Substitutions in a nanobody against a DUF1805 domain-containing protein

Target, a DUF1805 domain-containing protein from unclassified Candidatus Omnitrophota: MFVYRRIKVGEKELDAFRIKLASKSLIVIVGNKGYIMCGYLDMAVADKFKDVAVRVSGVDTISQVLRAKVESCSKNAHRLGIYKGQPITEVIEIIG

Starting nanobody, numbered sequentially along the chain: EVQLLESGGGLVQPGGSLRLSCAASGRSLSDADLAWFRQAPGKERELVSEILSSGRTNYADSVKGRFTISRDNSKNTLYLQMNSLKPEDTAVYYCNAFARDRDPDTMYWGQGTLVTVSS

Predicted starting complex, target first:
């Protein structure tokens, strides 16, 4: 099962994707400057590609990602002011 | 435009109960994922409970067994029944909705209602 939604948080609009896998969902939210992904994100790979990348954990729906906090982020995300424990709604103001 | 208005906050003694309401206007939220957050003085805002459009609920560990989230779609209203209140529950409580507006799906916040638990 595959879901695509255009979402709005504050003044920012982003693309959100959810793919139901075996027991969990792959979830990605893509903004203009970077992306937020569920726990499947390999941060070493994101750093290798110099991505602005943010990981959240313990989520199964798009709304749960939006309500989560940063579990970890790439070096380039950190350079934009993104940090562990930061609410995703604040991250969206940066990358959206 | 969706507007969320919280009510039901106030001063209550430890062990007491309060029921918070969040009335939505502008559109039906029957297909929305709804939640309560709270923010205590000097602390970060935290998720208290959520109720998904499917009816599935989740609770923060600190409130399990004491708080109950519910919704009444006919009144377009979200509720939080708070029992066995403790001083550490003192916070501003915020209503949150992720509405399936479809172009785009939109997150909305209320302005908050203060709950103070003290003797």
């Amino acid at each position: 099962m595959f879901v695509y939604r255009r979402i709005k948080v504050g003044e920012k609009e982003l693309d959100a994707f959810r793919i139901k896998l075996a027991s969990k969902s792959l979830i990605v939210i893509v903004g203009n400057k970077g992306y937020i992904m569920c726990g499947y994100l390999d941060m070493a790979v994101a750093d290798k590609f110099k991505d602005v990348a943010v990981r959240v954990s313990g989520v199964d729906t798009i709304s749960q990602v939006l309500r989560a906090k940063v579990e970890s982020c790439s070096k380039n995300a950190h350079r934009l002011g993104i940090y562990k424990g930061q609410p995703i709604t604040e991250v969206i103001e940066i990358i959206g | 435009e969706v507007q969320l208005l919280e009510s039901g906050g106030g001063l209550v003694q430890p062990g007491g109960s309060l029921r918070l309401s969040c009335a939505a206007s502008g559109r039906s939220l029957s297909d929305a994922d709804l939640a309560w957050f709270r923010q205590a003085p000097g602390k970060e805002r935290e998720l208290v409970s959520e109720i998904l459009s499917s009816g599935r609920t989740n609770y923060a560990d600190s409130v399990k067994g004491r708080f109950t989230i519910s919704r009444d779609n006919s009144k377009n209203t979200l509720y939080l029944q708070m029992n066995s209140l403790k001083p550490e529950d003192t916070a501003v409580y915020y209503c949150n909705a992720f509405a399936r507006d479809r172009d785009p799906d939109t997150m909305y916040w209320g302005q908050g209602t203060l709950v103070t638990v003290s003797s």

All structures and outcomes here came from a prediction model, not from measurement, and real binding may differ.

1. With L to D at position 52 and R to Y at position 56, binding was predicted to be poorer than for the starting baseline. These CDR2 residues had only grazed the target, L52 at S63, Q64 and R67, and R56 at D60, T61 and Q64. The variant could not be placed reliably, and such light contacts did not explain the loss.

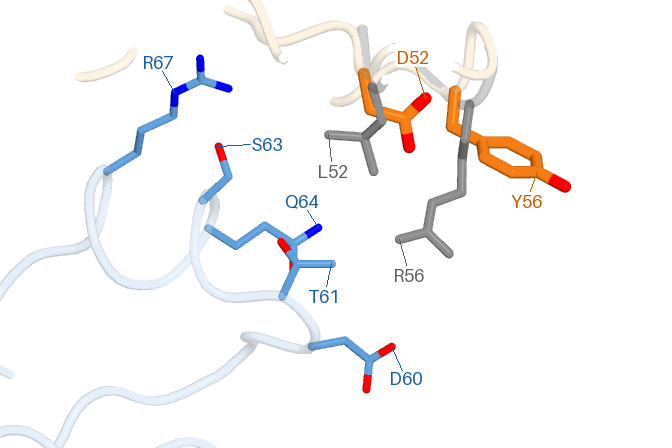
L to D at position 52 and R to Y at position 56, with old side chains gray, new ones orange, and target D60, T61, S63, Q64 and R67 blue. Throughout, dashed lines are the polar contacts of just the one model drawn; the description keeps to bonds found in a majority of the models.

2. Carrying D to L at position 105 and T to S at position 106, the binder was expected to attach far less firmly. In CDR3, D105 had formed a salt bridge with target R5 and backbone hydrogen bonds with R6 and K8, while binder T106 rested against target K8. No dependable complex emerged. Losing the charge pair was a plausible cause, though the two substitutions were not separated.

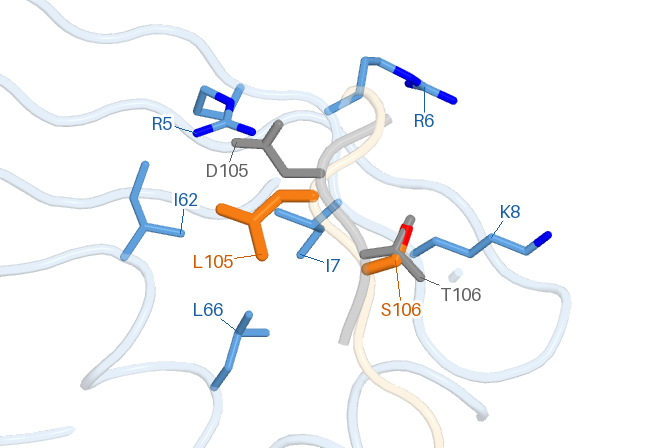
D to L at position 105 and T to S at position 106, near target R5 through K8.

3. I'd call F to W at position 98 a heavy loser for predicted binding. This CDR3 phenylalanine had nestled against target I7, I62, S63 and L66, a mostly hydrophobic patch between a strand and a helix. Tryptophan left the binding mode uncertain, perhaps because its larger ring did not fit there.

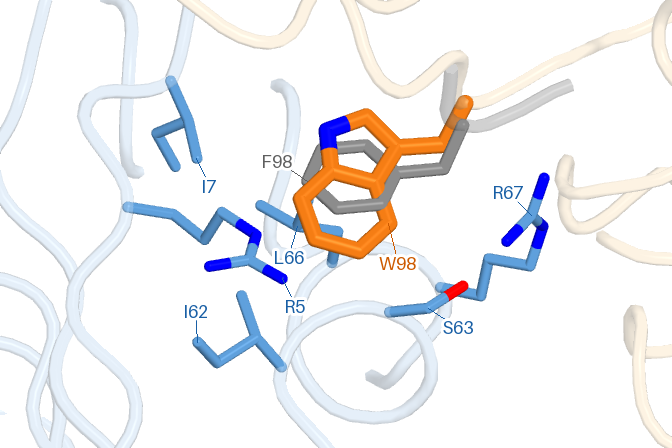
F to W at position 98, near target I7, I62, S63 and L66.

4. For A to I at position 99, the direction of predicted binding was upward, and this became the baseline. Neither side chain at this CDR3 position touched the target consistently, so contacts did not explain the gain. The branched isoleucine may have steadied the loop next to binder F98.

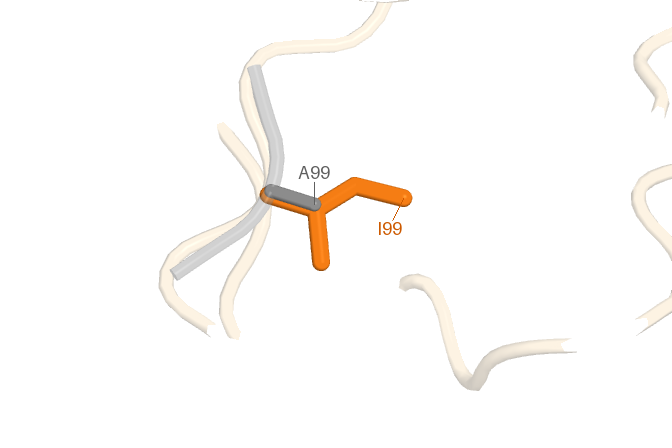
A to I at position 99, with no target residue near enough to show.

5. F to L at position 98 and P to Q at position 104 were evaluated together, and the computed verdict on binding was unfavorable. Binder L98 still reached target S63 and L66 but lost I7 and I62. Further along CDR3, Q104 kept target R6 and K8 but lost I7 and E13. New backbone hydrogen bonds from binder D101 and R102 to target R5 apparently did not offset the thinner packing at both positions.

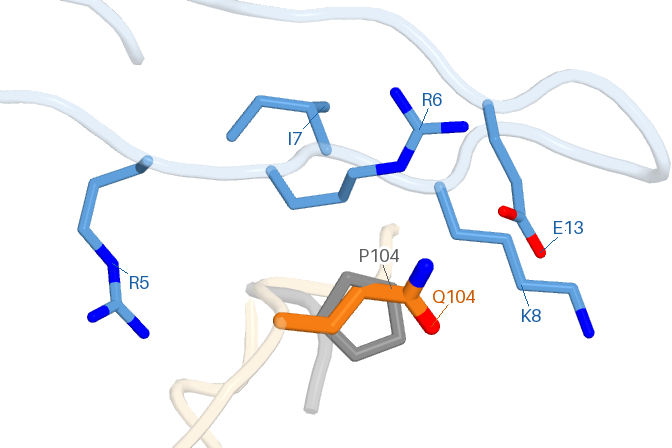
P to Q at position 104, near target R5 through K8 and E13.

6. The modelled outcome of D to Y at position 105 was a large loss of binding. Tyrosine still lay against target R5 and kept the backbone bonds to R6 and K8, but could not form the salt bridge. Binder M107 lost its backbone bond to target K8, and binder A35 and T106 lost their packing. Binder R56 also ended up near the like charges of target R18 and K20. The aspartate's charge may therefore have helped align the whole interface.

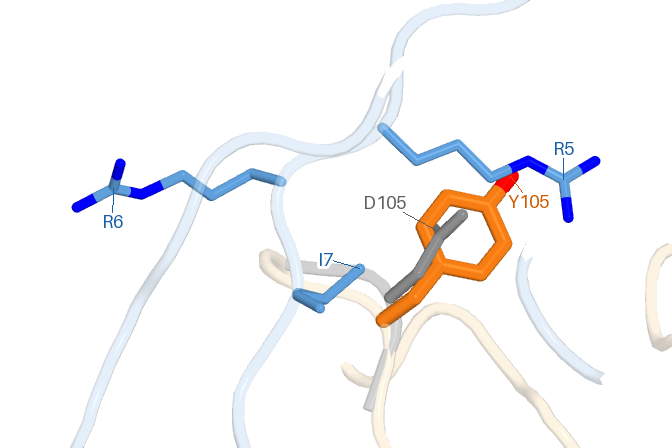
D to Y at position 105, near target R5, R6 and I7.

7. With R to S at position 56 and R to F at position 100, binding was predicted to be better, and both joined the baseline. Neither position, in CDR2 and CDR3 respectively, held a lasting target contact before or after. Removing two positive charges may have eased the approach to a site rich in arginine and lysine, but neither substitution could be credited alone.

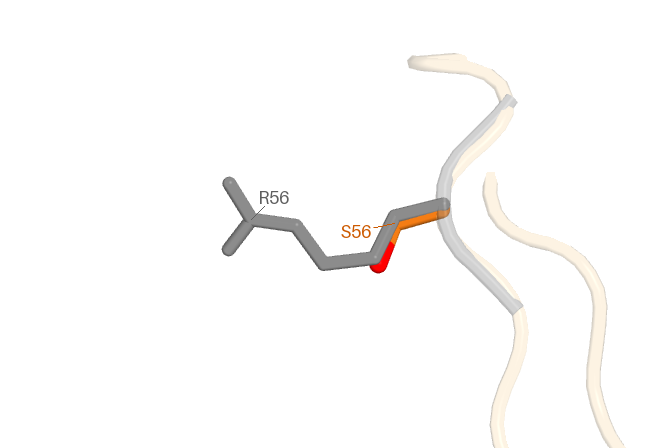
R to S at position 56, with no target residue near enough to show.

8. Carrying P to G at position 104, the binder was expected to attach less firmly. Proline had sat against target R6, I7 and K8, whereas glycine only skimmed R6 and K8. Some contacts appeared elsewhere, but binder F98 lost target I7, and binder T106 and M107 lost their hold on target K8. Glycine probably offered too little surface and too much flexibility.

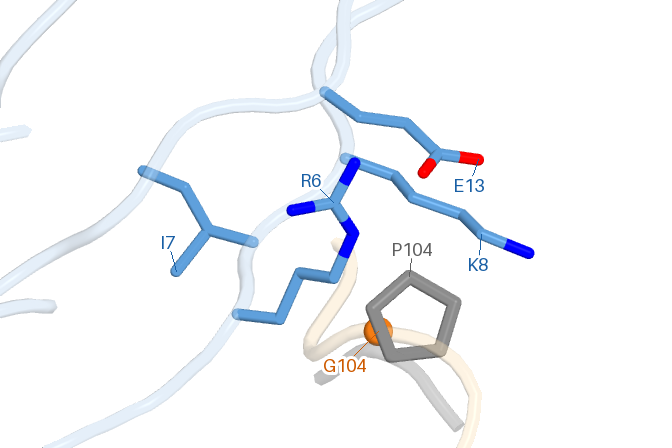
P to G at position 104, near target R6, I7, K8 and E13.

9. I'd call T to W at position 106 a major setback for predicted binding. Threonine had leaned on target K8, between two binder residues whose backbones paired with the target strand. No trustworthy complex was obtained with tryptophan, whose bulk may have disrupted that pairing.

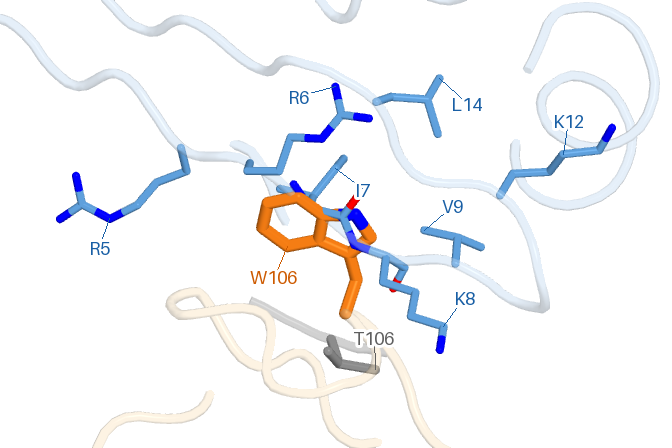
T to W at position 106, overlaid on the earlier design's pose, near target R5 through V9, K12 and L14.

10. For F to Y at position 98, predicted binding went sharply downward. The ring still met target I7, I62, S63 and L66, but binder T106 lost target K8, and binder M107 lost both its backbone bond to K8 and its packing on V9. Accommodating a hydroxyl in this greasy patch may have displaced the neighboring stretch of CDR3.

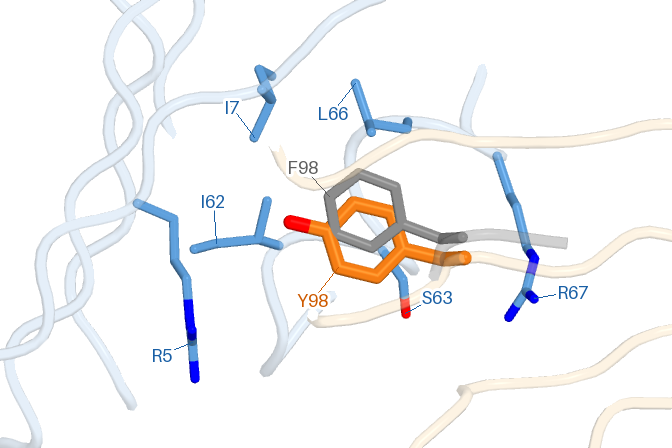
F to Y at position 98, near target I7, I62, S63 and L66.

11. P to I at position 104 was evaluated, and the computed verdict on binding was favorable, making it the baseline. Isoleucine kept the contacts with target R6, I7 and K8 and also reached E13. Binder D101 gained a backbone hydrogen bond to target R5, while binder D105 stopped packing against R5 but kept its salt bridge. A hydrophobic, strand-favoring residue plausibly suited this spot better than proline, glutamine or glycine.

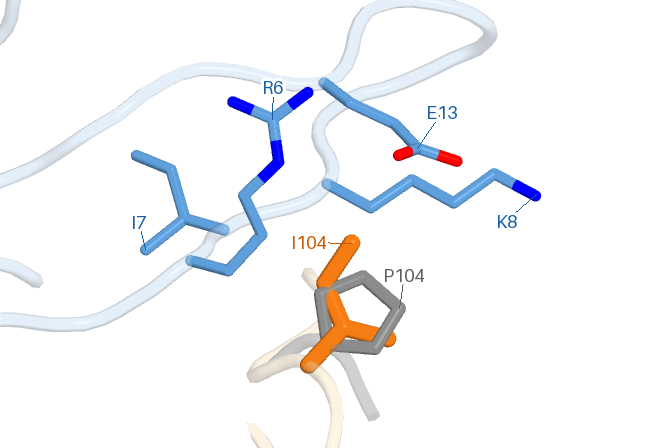
P to I at position 104, near target R6, I7, K8 and E13.

12. The modelled outcome of A to Y at position 97 was a large loss of binding. At this position near the base of CDR3, both residues merely brushed target R67, so the contacts offered no explanation. The large ring may have crowded the nanobody's own structure.

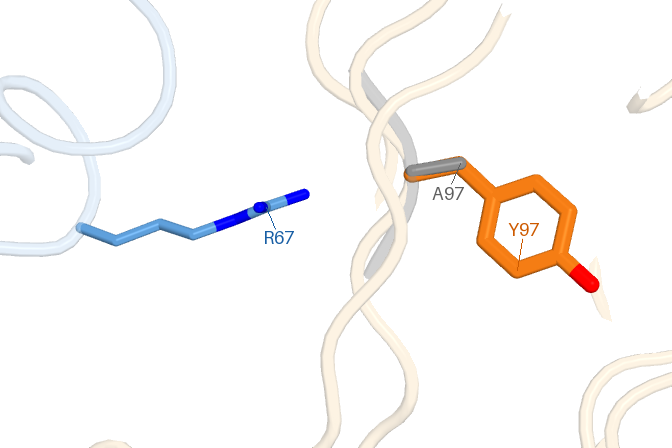
A to Y at position 97, near target R67.

13. With I to D at position 104, binding was predicted to be much poorer. Isoleucine had covered target R6, I7, K8 and E13, and the aspartate variant found no convincing placement. Despite the basic residues nearby, this position seemed to need nonpolar surface, and target E13 may also have repelled the new charge.

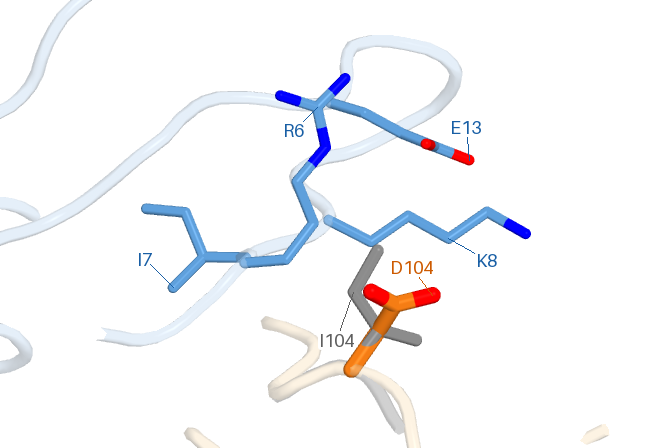
I to D at position 104, near target R6, I7, K8 and E13.

14. Carrying F to Y at position 100 and I to P at position 104, the binder was expected to attach far less firmly. Y100 picked up only glancing contact with target R5 and S63, and proline gave up target E13. Binder D101 lost its bond to target R5, and binder R102 came close to that same positive charge. Step 11 suggested that restoring proline contributed, though the tyrosine's share remained unknown.

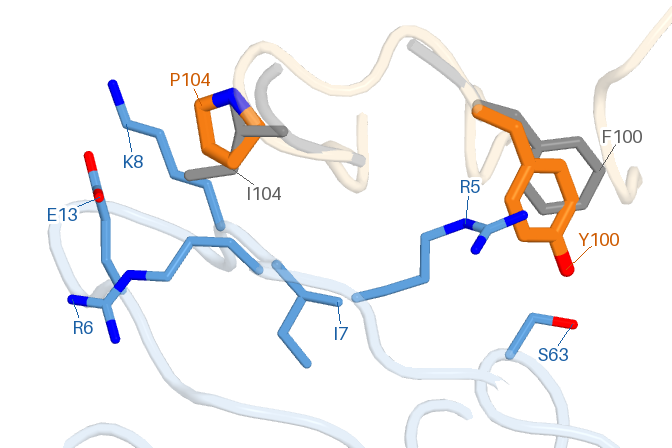
I to P at position 104 and F to Y at position 100, near target R5 through K8, E13 and S63.

15. I'd call L to D at position 34 with E to H at position 50 about neutral for predicted binding, and the baseline stayed. Position 34, in CDR1, hardly touched target R67 either way. In CDR2, histidine traded glutamate's hydrogen bond to target Q64 and salt bridge to R67 for packing against Q64. That bridge looked dispensable, unless the new aspartate compensated for it.

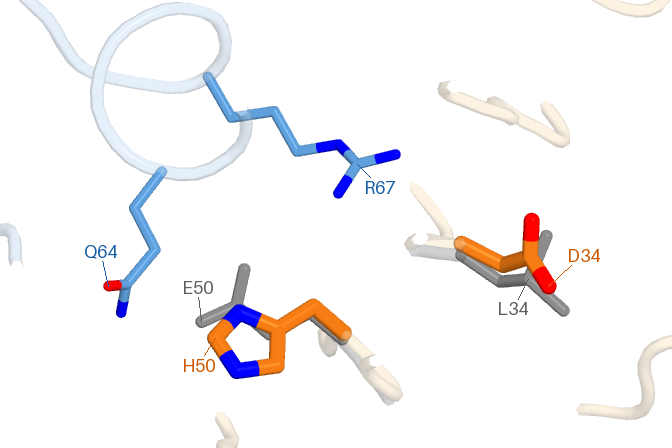
E to H at position 50 and L to D at position 34, near target Q64 and R67.

16. For A to Q at position 35 with D to W at position 105, predicted binding went steeply downward. The small CDR1 alanine had fitted against target R67, and the aspartate had held target R5, R6 and K8. The variant had no reliable bound arrangement. Another lost R5 salt bridge was consistent with step 6, but crowding at R67 could also have mattered.

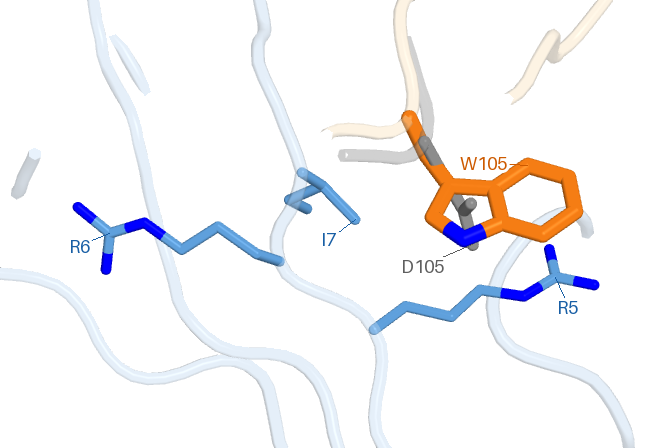
D to W at position 105, near target R5, R6 and I7.

17. L to V at position 52 was evaluated, and the computed verdict on binding was unfavorable. Leucine had lightly touched target T61, S63, Q64 and R67, while the shorter valine grazed only Q64. Even this loose cover over the helix seemed useful, in keeping with step 1.

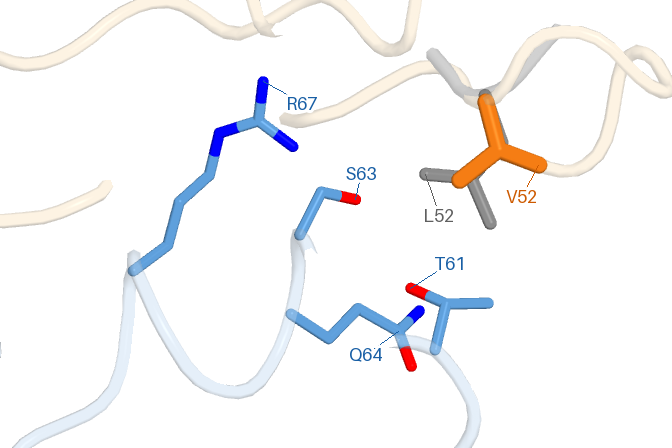
L to V at position 52, near target T61, S63, Q64 and R67.

The best design combined R to S at position 56, A to I at position 99, R to F at position 100 and P to I at position 104. Its interface was modelled with confidence, and its predicted binding was far better than that of the starting nanobody.

Final sequence: EVQLLESGGGLVQPGGSLRLSCAASGRSLSDADLAWFRQAPGKERELVSEILSSGSTNYADSVKGRFTISRDNSKNTLYLQMNSLKPEDTAVYYCNAFIFDRDIDTMYWGQGTLVTVSS

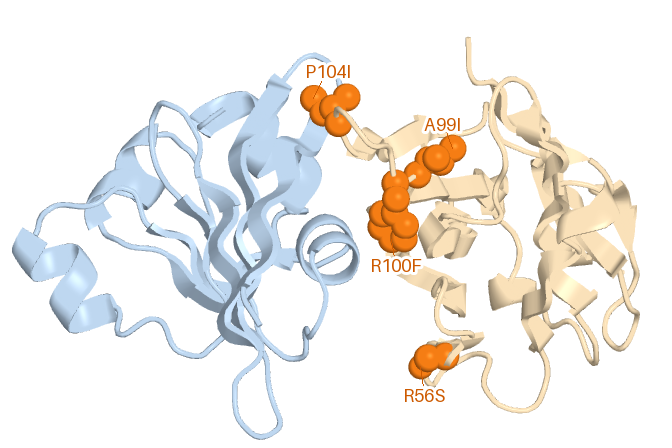
The final complex, with the target pale blue, the binder pale orange and side chains that differ from the start as orange spheres.

Overall, the predictions favored a CDR3 running along the target strand from R5 to V9, held by backbone bonds from binder positions 105 and 107. They preferred hydrophobic isoleucine at 104, aspartate at 105 to pair with target R5, and compact threonine at 106, while binder M107 covered target V9 and L66. At 98, phenylalanine suited the patch formed by target I7, I62 and L66 best among the residues tried. On the target helix, binder D33 engaged S63, and binder A35, F37, E50 and N96 surrounded R67, though none of these was tested alone. Away from the main contacts, the predictions favored leucine at 52, isoleucine at 99 and the joint removal of the arginines at 56 and 100. They disfavored losing the charge at 105, glycine or aspartate at 104, a larger or more polar ring at 98, and bulky aromatics at 97 or 106.